# Fitting a nanobody to a DUF6176 family protein

How can a binder cover a surface where acidic and basic side chains lie among nonpolar ones? Burying the nonpolar groups is favorable, but charges pulled out of water need polar partners. That is the problem posed by this largely helical site on a DUF6176 family protein from Actinomycetes.

Target sequence: MRAELTRFRVLPGHSAVVEEWMAFLRRHEAAVRETLPAEKMHVESVFTETVDGVQYLYWYSVQGEGGASVADSTHWLGRVHLDYWDRCIDPDYPPQDLTLCQHVTSQEVEAAARATQ

Starting nanobody: EVQLVESGGGLVQPGGSLRLSCAASGFTFSLYFMSWVRQAPGKGLEWIGRINLSSFTKYNPSLKSLVTISRDNSKNTLYLQMNSLRAEDTATYYCARLSFTFDLRIKGLSSVIDYWGQGTTVTVSS

Structure prediction before any mutation:
């Protein structure tokens, strides 16, 4: 299993677009869940903070092996998701992968993740 | 079946303006990012720009001052407005549908053109 945390910067004045985006994801949670198995995605969480007037999004994921590069753009959810991304994520701020210092899962969770592989 | 049909090309004088149209059919136009690409005689392909579902655009920096991409989802039509045309803008202009190589986290979004139109030729000459 591989855990990642990536920071993205939100364009100034676009917090309302972020709120709309997160509401969209919550409203369509069942459809989001459908995309996870093909990507070997065990956990996906999105966090936000505002520091000195600048909003950031943090994309946390725990992914199994062999799922990291699945290419499929035909799912309607993915296209709407990309549209929100394009509307509010600052393209002049490269995504920042935070350094993983430690990642621990219970033996029960590890066993369940292996069984899905 | 996906079809993209460009129109509006022709002869125009330097400094002139021209609007190209692309009629789309065979897919749900409002759910696709779209792009314009051009090819000058004897040259390689040059990306002009693209437009997302909500009409937000990104442009080739070298062309940004000359072009405006827009869409009318109710008419399934993509547009390219070109102004202050120069002889070097002589090219065949193609409408293109974008597909993305996709990781849900989109850390390095990659796009490919999965369908092209036939092109429409613009000639800028006095």

Every verdict on binding, like every structure, is computed rather than measured. Each variant is built on and compared with the working design, the best so far.

## 1. S54L/S99R

Q: What is the predicted effect of S54L/S99R on binding?

A: Negative. The binder's Ser54 hydrogen-bonds to target Asp83 and rests against target Arg87, while its Ser99 only grazes the target. The variant cannot be placed reliably, so neither substitution can be singled out. The starting design stays.

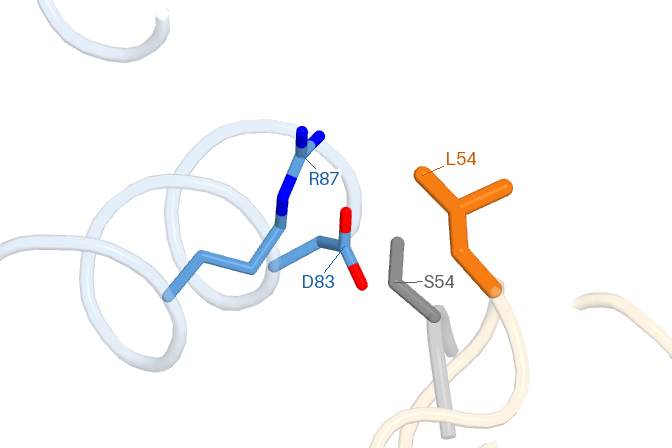
S54L beside target Asp83 and Arg87, with the old side chain gray, the new one orange and target residues blue. Each close-up shows one of several predicted models, with close polar atoms joined by dashes; a bond that most other predictions lack is treated as absent in the text.

## 2. N52Y/F56Y/S99T/R105I

Q: Would N52Y/F56Y/S99T/R105I bind better or worse than the working design?

A: Worse, by prediction. The binder's Asn52 hydrogen-bonds to target Asp83 and Asp86, and a bulky tyrosine may not fit there. With four substitutions and no dependable structure, that remains an inference.

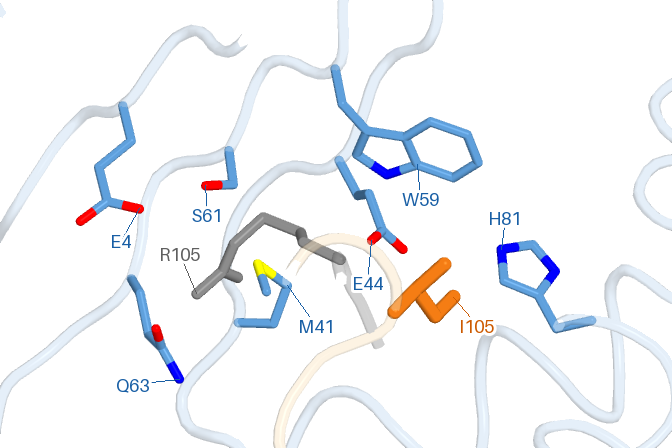
R105I, with target residues including Glu4 and Gln63.

## 3. F56E

Q: Hypothetically, would F56E make binding worse or better?

A: Better, as modelled, and it is carried forward. Like the phenylalanine before it, the binder's Glu56 lies against target Arg87. A polar side chain may suit that charged neighbor, apparently enough to offset a like charge near target Asp86 and the loss of hydrogen bonds elsewhere.

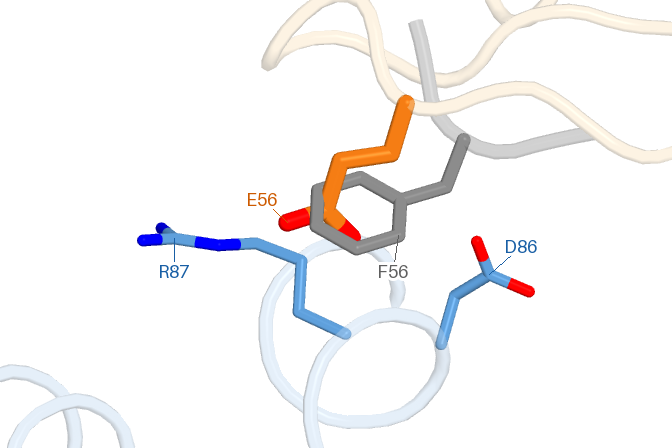
F56E beside target Asp86 and Arg87.

## 4. L53Y/F100Q/F102W/R105D

Q: Could L53Y/F100Q/F102W/R105D boost binding?

A: No, predicted binding drops sharply. In the working design, Leu53 sits against target Asp83, and Phe102 nestles among target Val70, Leu82 and Trp85. Larger side chains might crowd these spots, but no trustworthy structure emerges to show it.

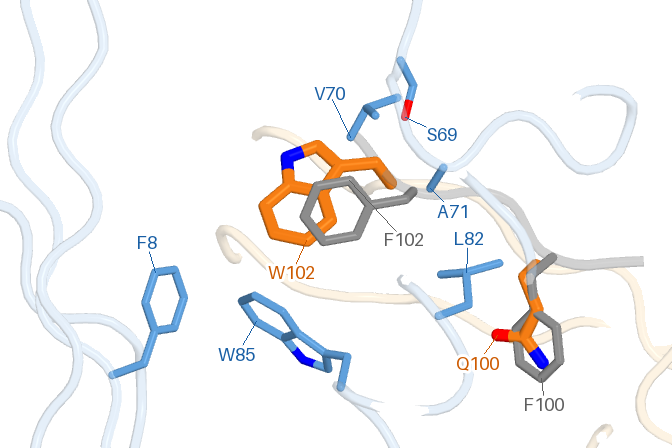
F102W and F100Q, with target residues including Val70, Leu82 and Trp85.

## 5. L31Y/Y32D/S99N/T101Y

Q: What is the computed effect of L31Y/Y32D/S99N/T101Y?

A: Positive, and all four substitutions join the working design. The binder's Tyr31 settles against target Trp76 and Val80, which leucine only brushed, and its Tyr101 reaches target Val70. Its Asp32 replaces tyrosine's hydrogen bond and packing with a salt bridge to target Arg79, while its Asn99 makes no lasting contact. Added nonpolar contact plausibly helps, though no substitution is isolated.

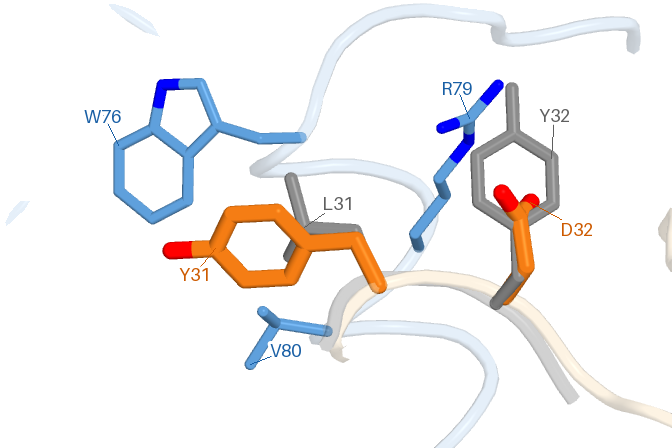
L31Y and Y32D beside target Trp76, Arg79 and Val80.

## 6. F33M/Y101A

Q: Would F33M/Y101A bind better or worse than the working design?

A: Far worse, in the prediction. The binder gives up the Phe33 ring that covers target Asp83 and Asp86, and the Tyr101 ring on target Val70. Either loss could matter, and the variant finds no convincing placement.

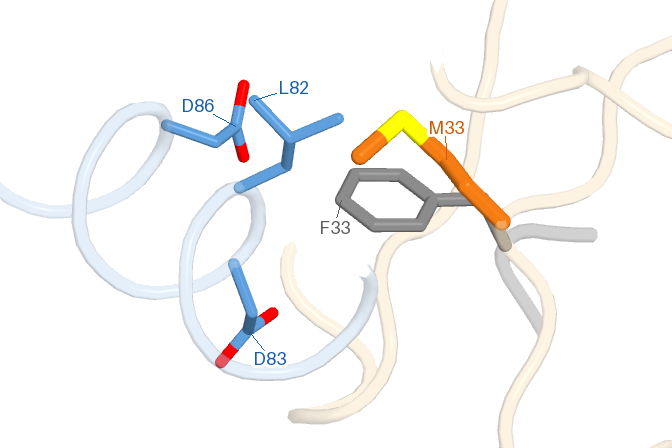
F33M beside target Leu82, Asp83 and Asp86.

## 7. I106L

Q: Would I106L be expected to worsen binding or improve it?

A: Worsen it, so the binder keeps Ile106. Both isomers merely skim target Pro95, and the contacts do not explain the decline.

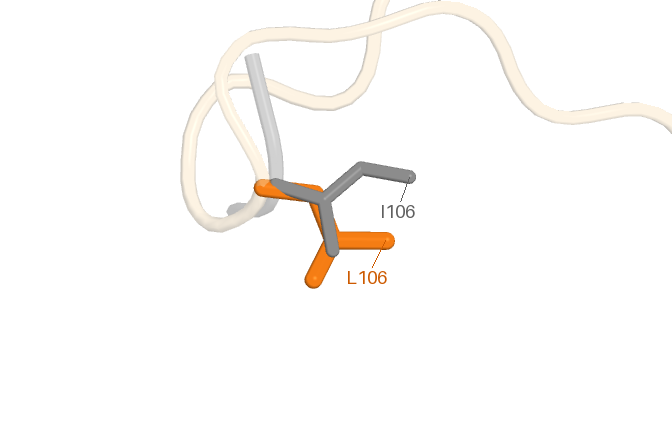
I106L, with no target residue near enough to draw.

## 8. D32Y/F100V

Q: Could D32Y/F100V strengthen binding?

A: Yes, predicted binding improves, and both substitutions are kept. The binder's restored Tyr32 trades the salt bridge for a hydrogen bond and packing with target Arg79. Its compact Val100 fits against target Leu82, which phenylalanine hardly touched, and its Lys58 regains a salt bridge to target Asp86 that lapsed in variant 5. Either substitution, or both, may account for the gain.

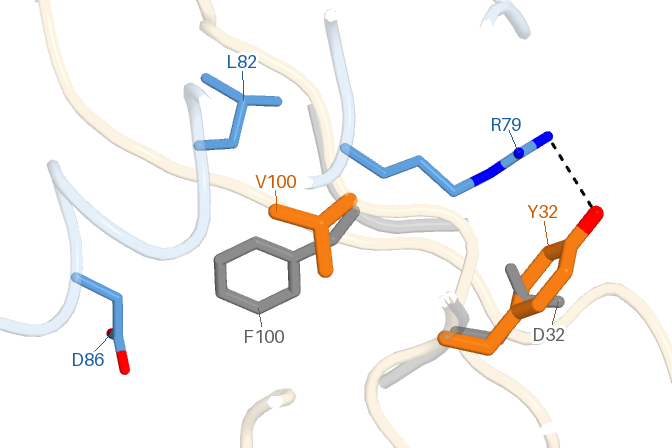
D32Y and F100V beside target Arg79, Leu82 and Asp86.

## 9. F33N/F102I

Q: What is the modelled effect of F33N/F102I on binding?

A: Strongly negative. The binder loses the Phe33 ring over target Asp83 and Asp86, along with the Phe102 ring against target Trp85. Broad aromatic faces may be needed here, although the new contacts are too uncertain to read.

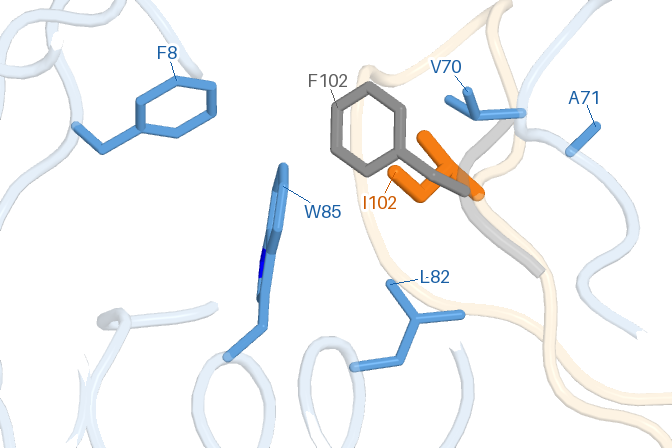
F102I, with target residues including Phe8, Leu82 and Trp85.

## 10. N52Y

Q: Would N52Y alone bind better or worse than the working design?

A: Far worse, as computed. The binder's Asn52 tucks against target Asp83 and hydrogen-bonds to target Asp86. The variant has no reliable structure, but this lone substitution suggests that a large ring cannot stand in for the small amide.

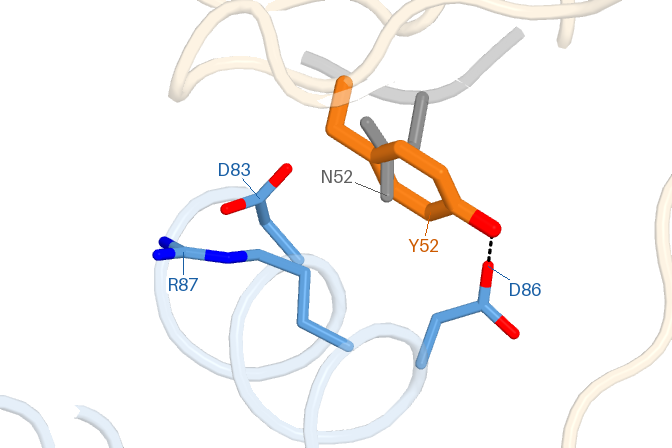
N52Y beside target Asp83, Asp86 and Arg87.

## 11. R50E/S54P/E56L/L104N

Q: Hypothetically, would R50E/S54P/E56L/L104N make binding worse or better?

A: Much worse, by prediction. The binder's Arg50 forms a salt bridge with target Asp86, which glutamate would probably repel. The other substitutions may contribute too, and no clear arrangement of the complex emerges.

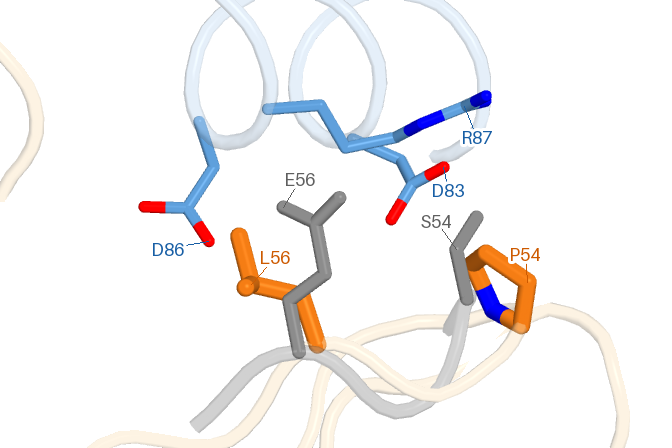
S54P and E56L beside target Asp83, Asp86 and Arg87.

## 12. S54Q

Q: Could S54Q boost binding?

A: No, predicted binding stays about level, and the binder keeps Ser54. Glutamine still leans on target Arg87 but drops serine's hydrogen bond to target Asp83. That bond may be dispensable, or offset by a new backbone hydrogen bond from binder Tyr31 to target Arg79.

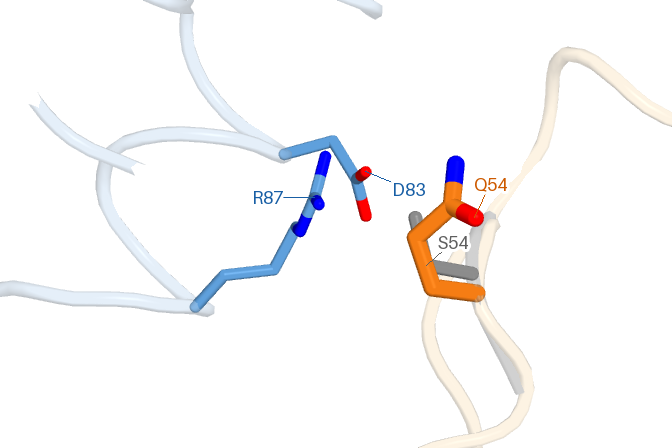
S54Q beside target Asp83 and Arg87.

## 13. Y101I

Q: What is the predicted effect of Y101I?

A: Neutral, so the binder's Tyr101 stays. Tyrosine now rests on target Ala71, whereas isoleucine meets neighboring Val70. This target loop seems to accept either an aromatic or a branched nonpolar partner.

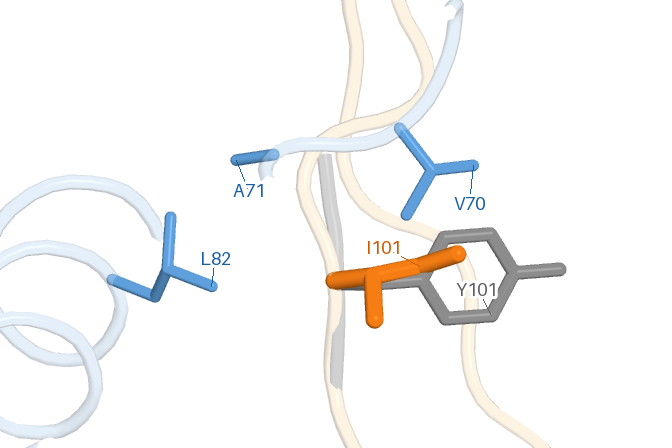
Y101I beside target Val70, Ala71 and Leu82.

## 14. R50K/L53V/S54P/E56A

Q: Would R50K/L53V/S54P/E56A bind better or worse than the working design?

A: Far worse, as modelled. The binder's Lys50 preserves the salt bridge to target Asp86, but its Val53 loses leucine's packing against target Val80 and Asp83. Its Pro54 cannot donate a hydrogen bond, its Ala56 scarcely reaches target Arg87, and its Tyr31 slips off target Trp76 and Val80. These losses may add up.

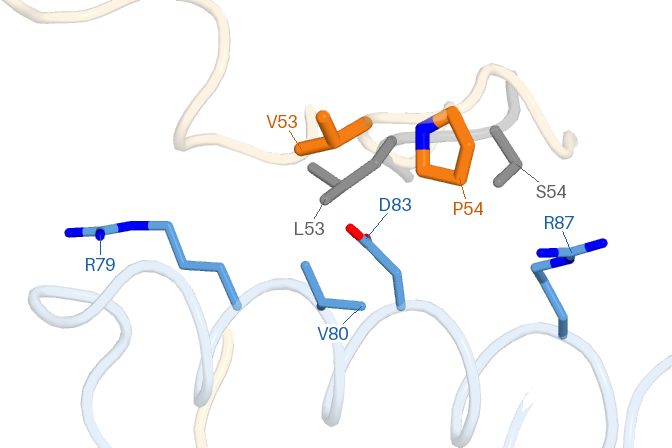
L53V and S54P beside target Arg79, Val80, Asp83 and Arg87.

## 15. L53S/K58R/Y101S/S110N

Q: Would L53S/K58R/Y101S/S110N be expected to worsen binding or improve it?

A: Worsen it greatly. Serines at binder positions 53 and 101 surrender close packing with target Val80, Asp83 and Ala71. The binder's Arg58 keeps the salt bridge to target Asp86 and adds contact with target Pro91, while its Asn110 has no steady partner. The lost packing probably outweighs the gains, which include new hydrogen bonds.

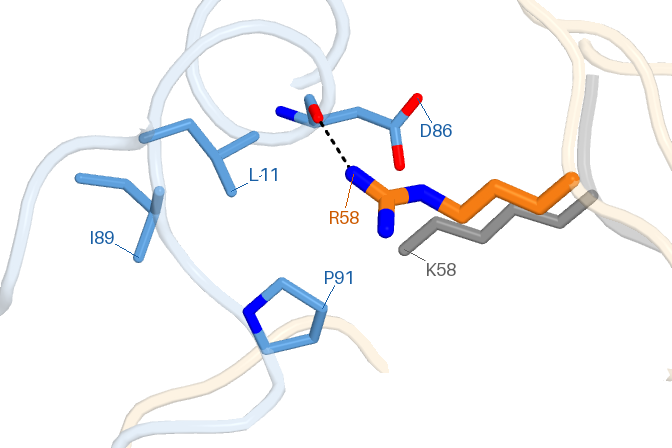
K58R, with target residues including Asp86 and Pro91.

## 16. Y32W/E56Q

Q: Could Y32W/E56Q strengthen binding?

A: No, computed binding holds roughly steady, and the working design stands. The binder's Trp32 still lies against target Arg79, without tyrosine's hydrogen bond, and its Gln56 still meets target Arg87. This suggests that position 56 need not be charged.

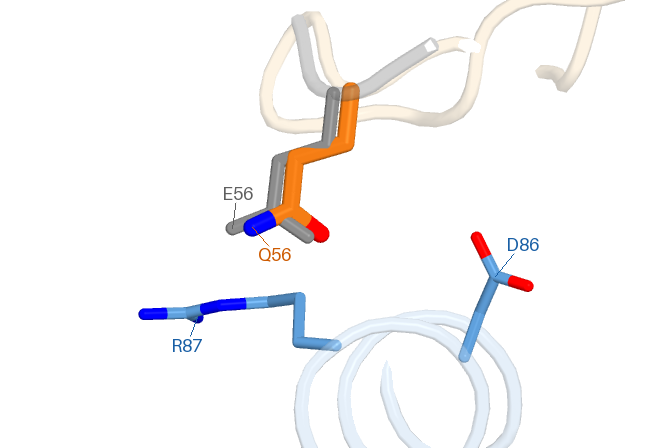
E56Q beside target Asp86 and Arg87.

## The best design and what the target wants

The best design is variant 8, which carries L31Y/F56E/S99N/F100V/T101Y relative to the start. It is predicted to bind far better than the start, with a confidently modelled interface.

Final sequence: EVQLVESGGGLVQPGGSLRLSCAASGFTFSYYFMSWVRQAPGKGLEWIGRINLSSETKYNPSLKSLVTISRDNSKNTLYLQMNSLRAEDTATYYCARLNVYFDLRIKGLSSVIDYWGQGTTVTVSS

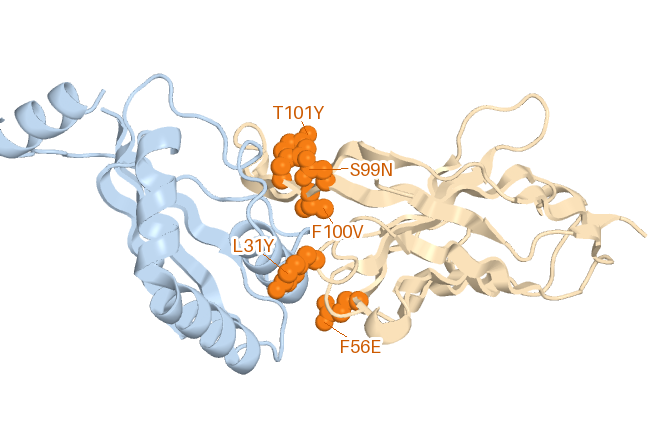
The final complex, with the target pale blue, the binder pale orange and side chains that differ from the start as orange spheres.

The predictions favor positive charges and hydrogen-bond donors opposite the target's acids. The binder's Arg50, Lys58 and small Asn52 engage target Asp86, while its Lys107, never varied, bridges target Glu4 and Asp97. Beside target Arg87, polar side chains suit binder positions 54 and 56.

They also favor broad packing along the helix: binder Tyr31 and Leu53 on target Val80, an aromatic residue 32 on target Arg79, Phe33 over the target's aspartates, Val100 and Leu109 on target Leu82, and Phe102 on target Trp85. Binder position 101 takes tyrosine or isoleucine against the nearby loop.

In the binder, the predictions argue directly against N52Y and I106L. Less certainly, since these changes come only in combinations, they discourage removing the rings at 33 and 102, shrinking 53 or 101, placing proline at 54 and reversing the charge at 50.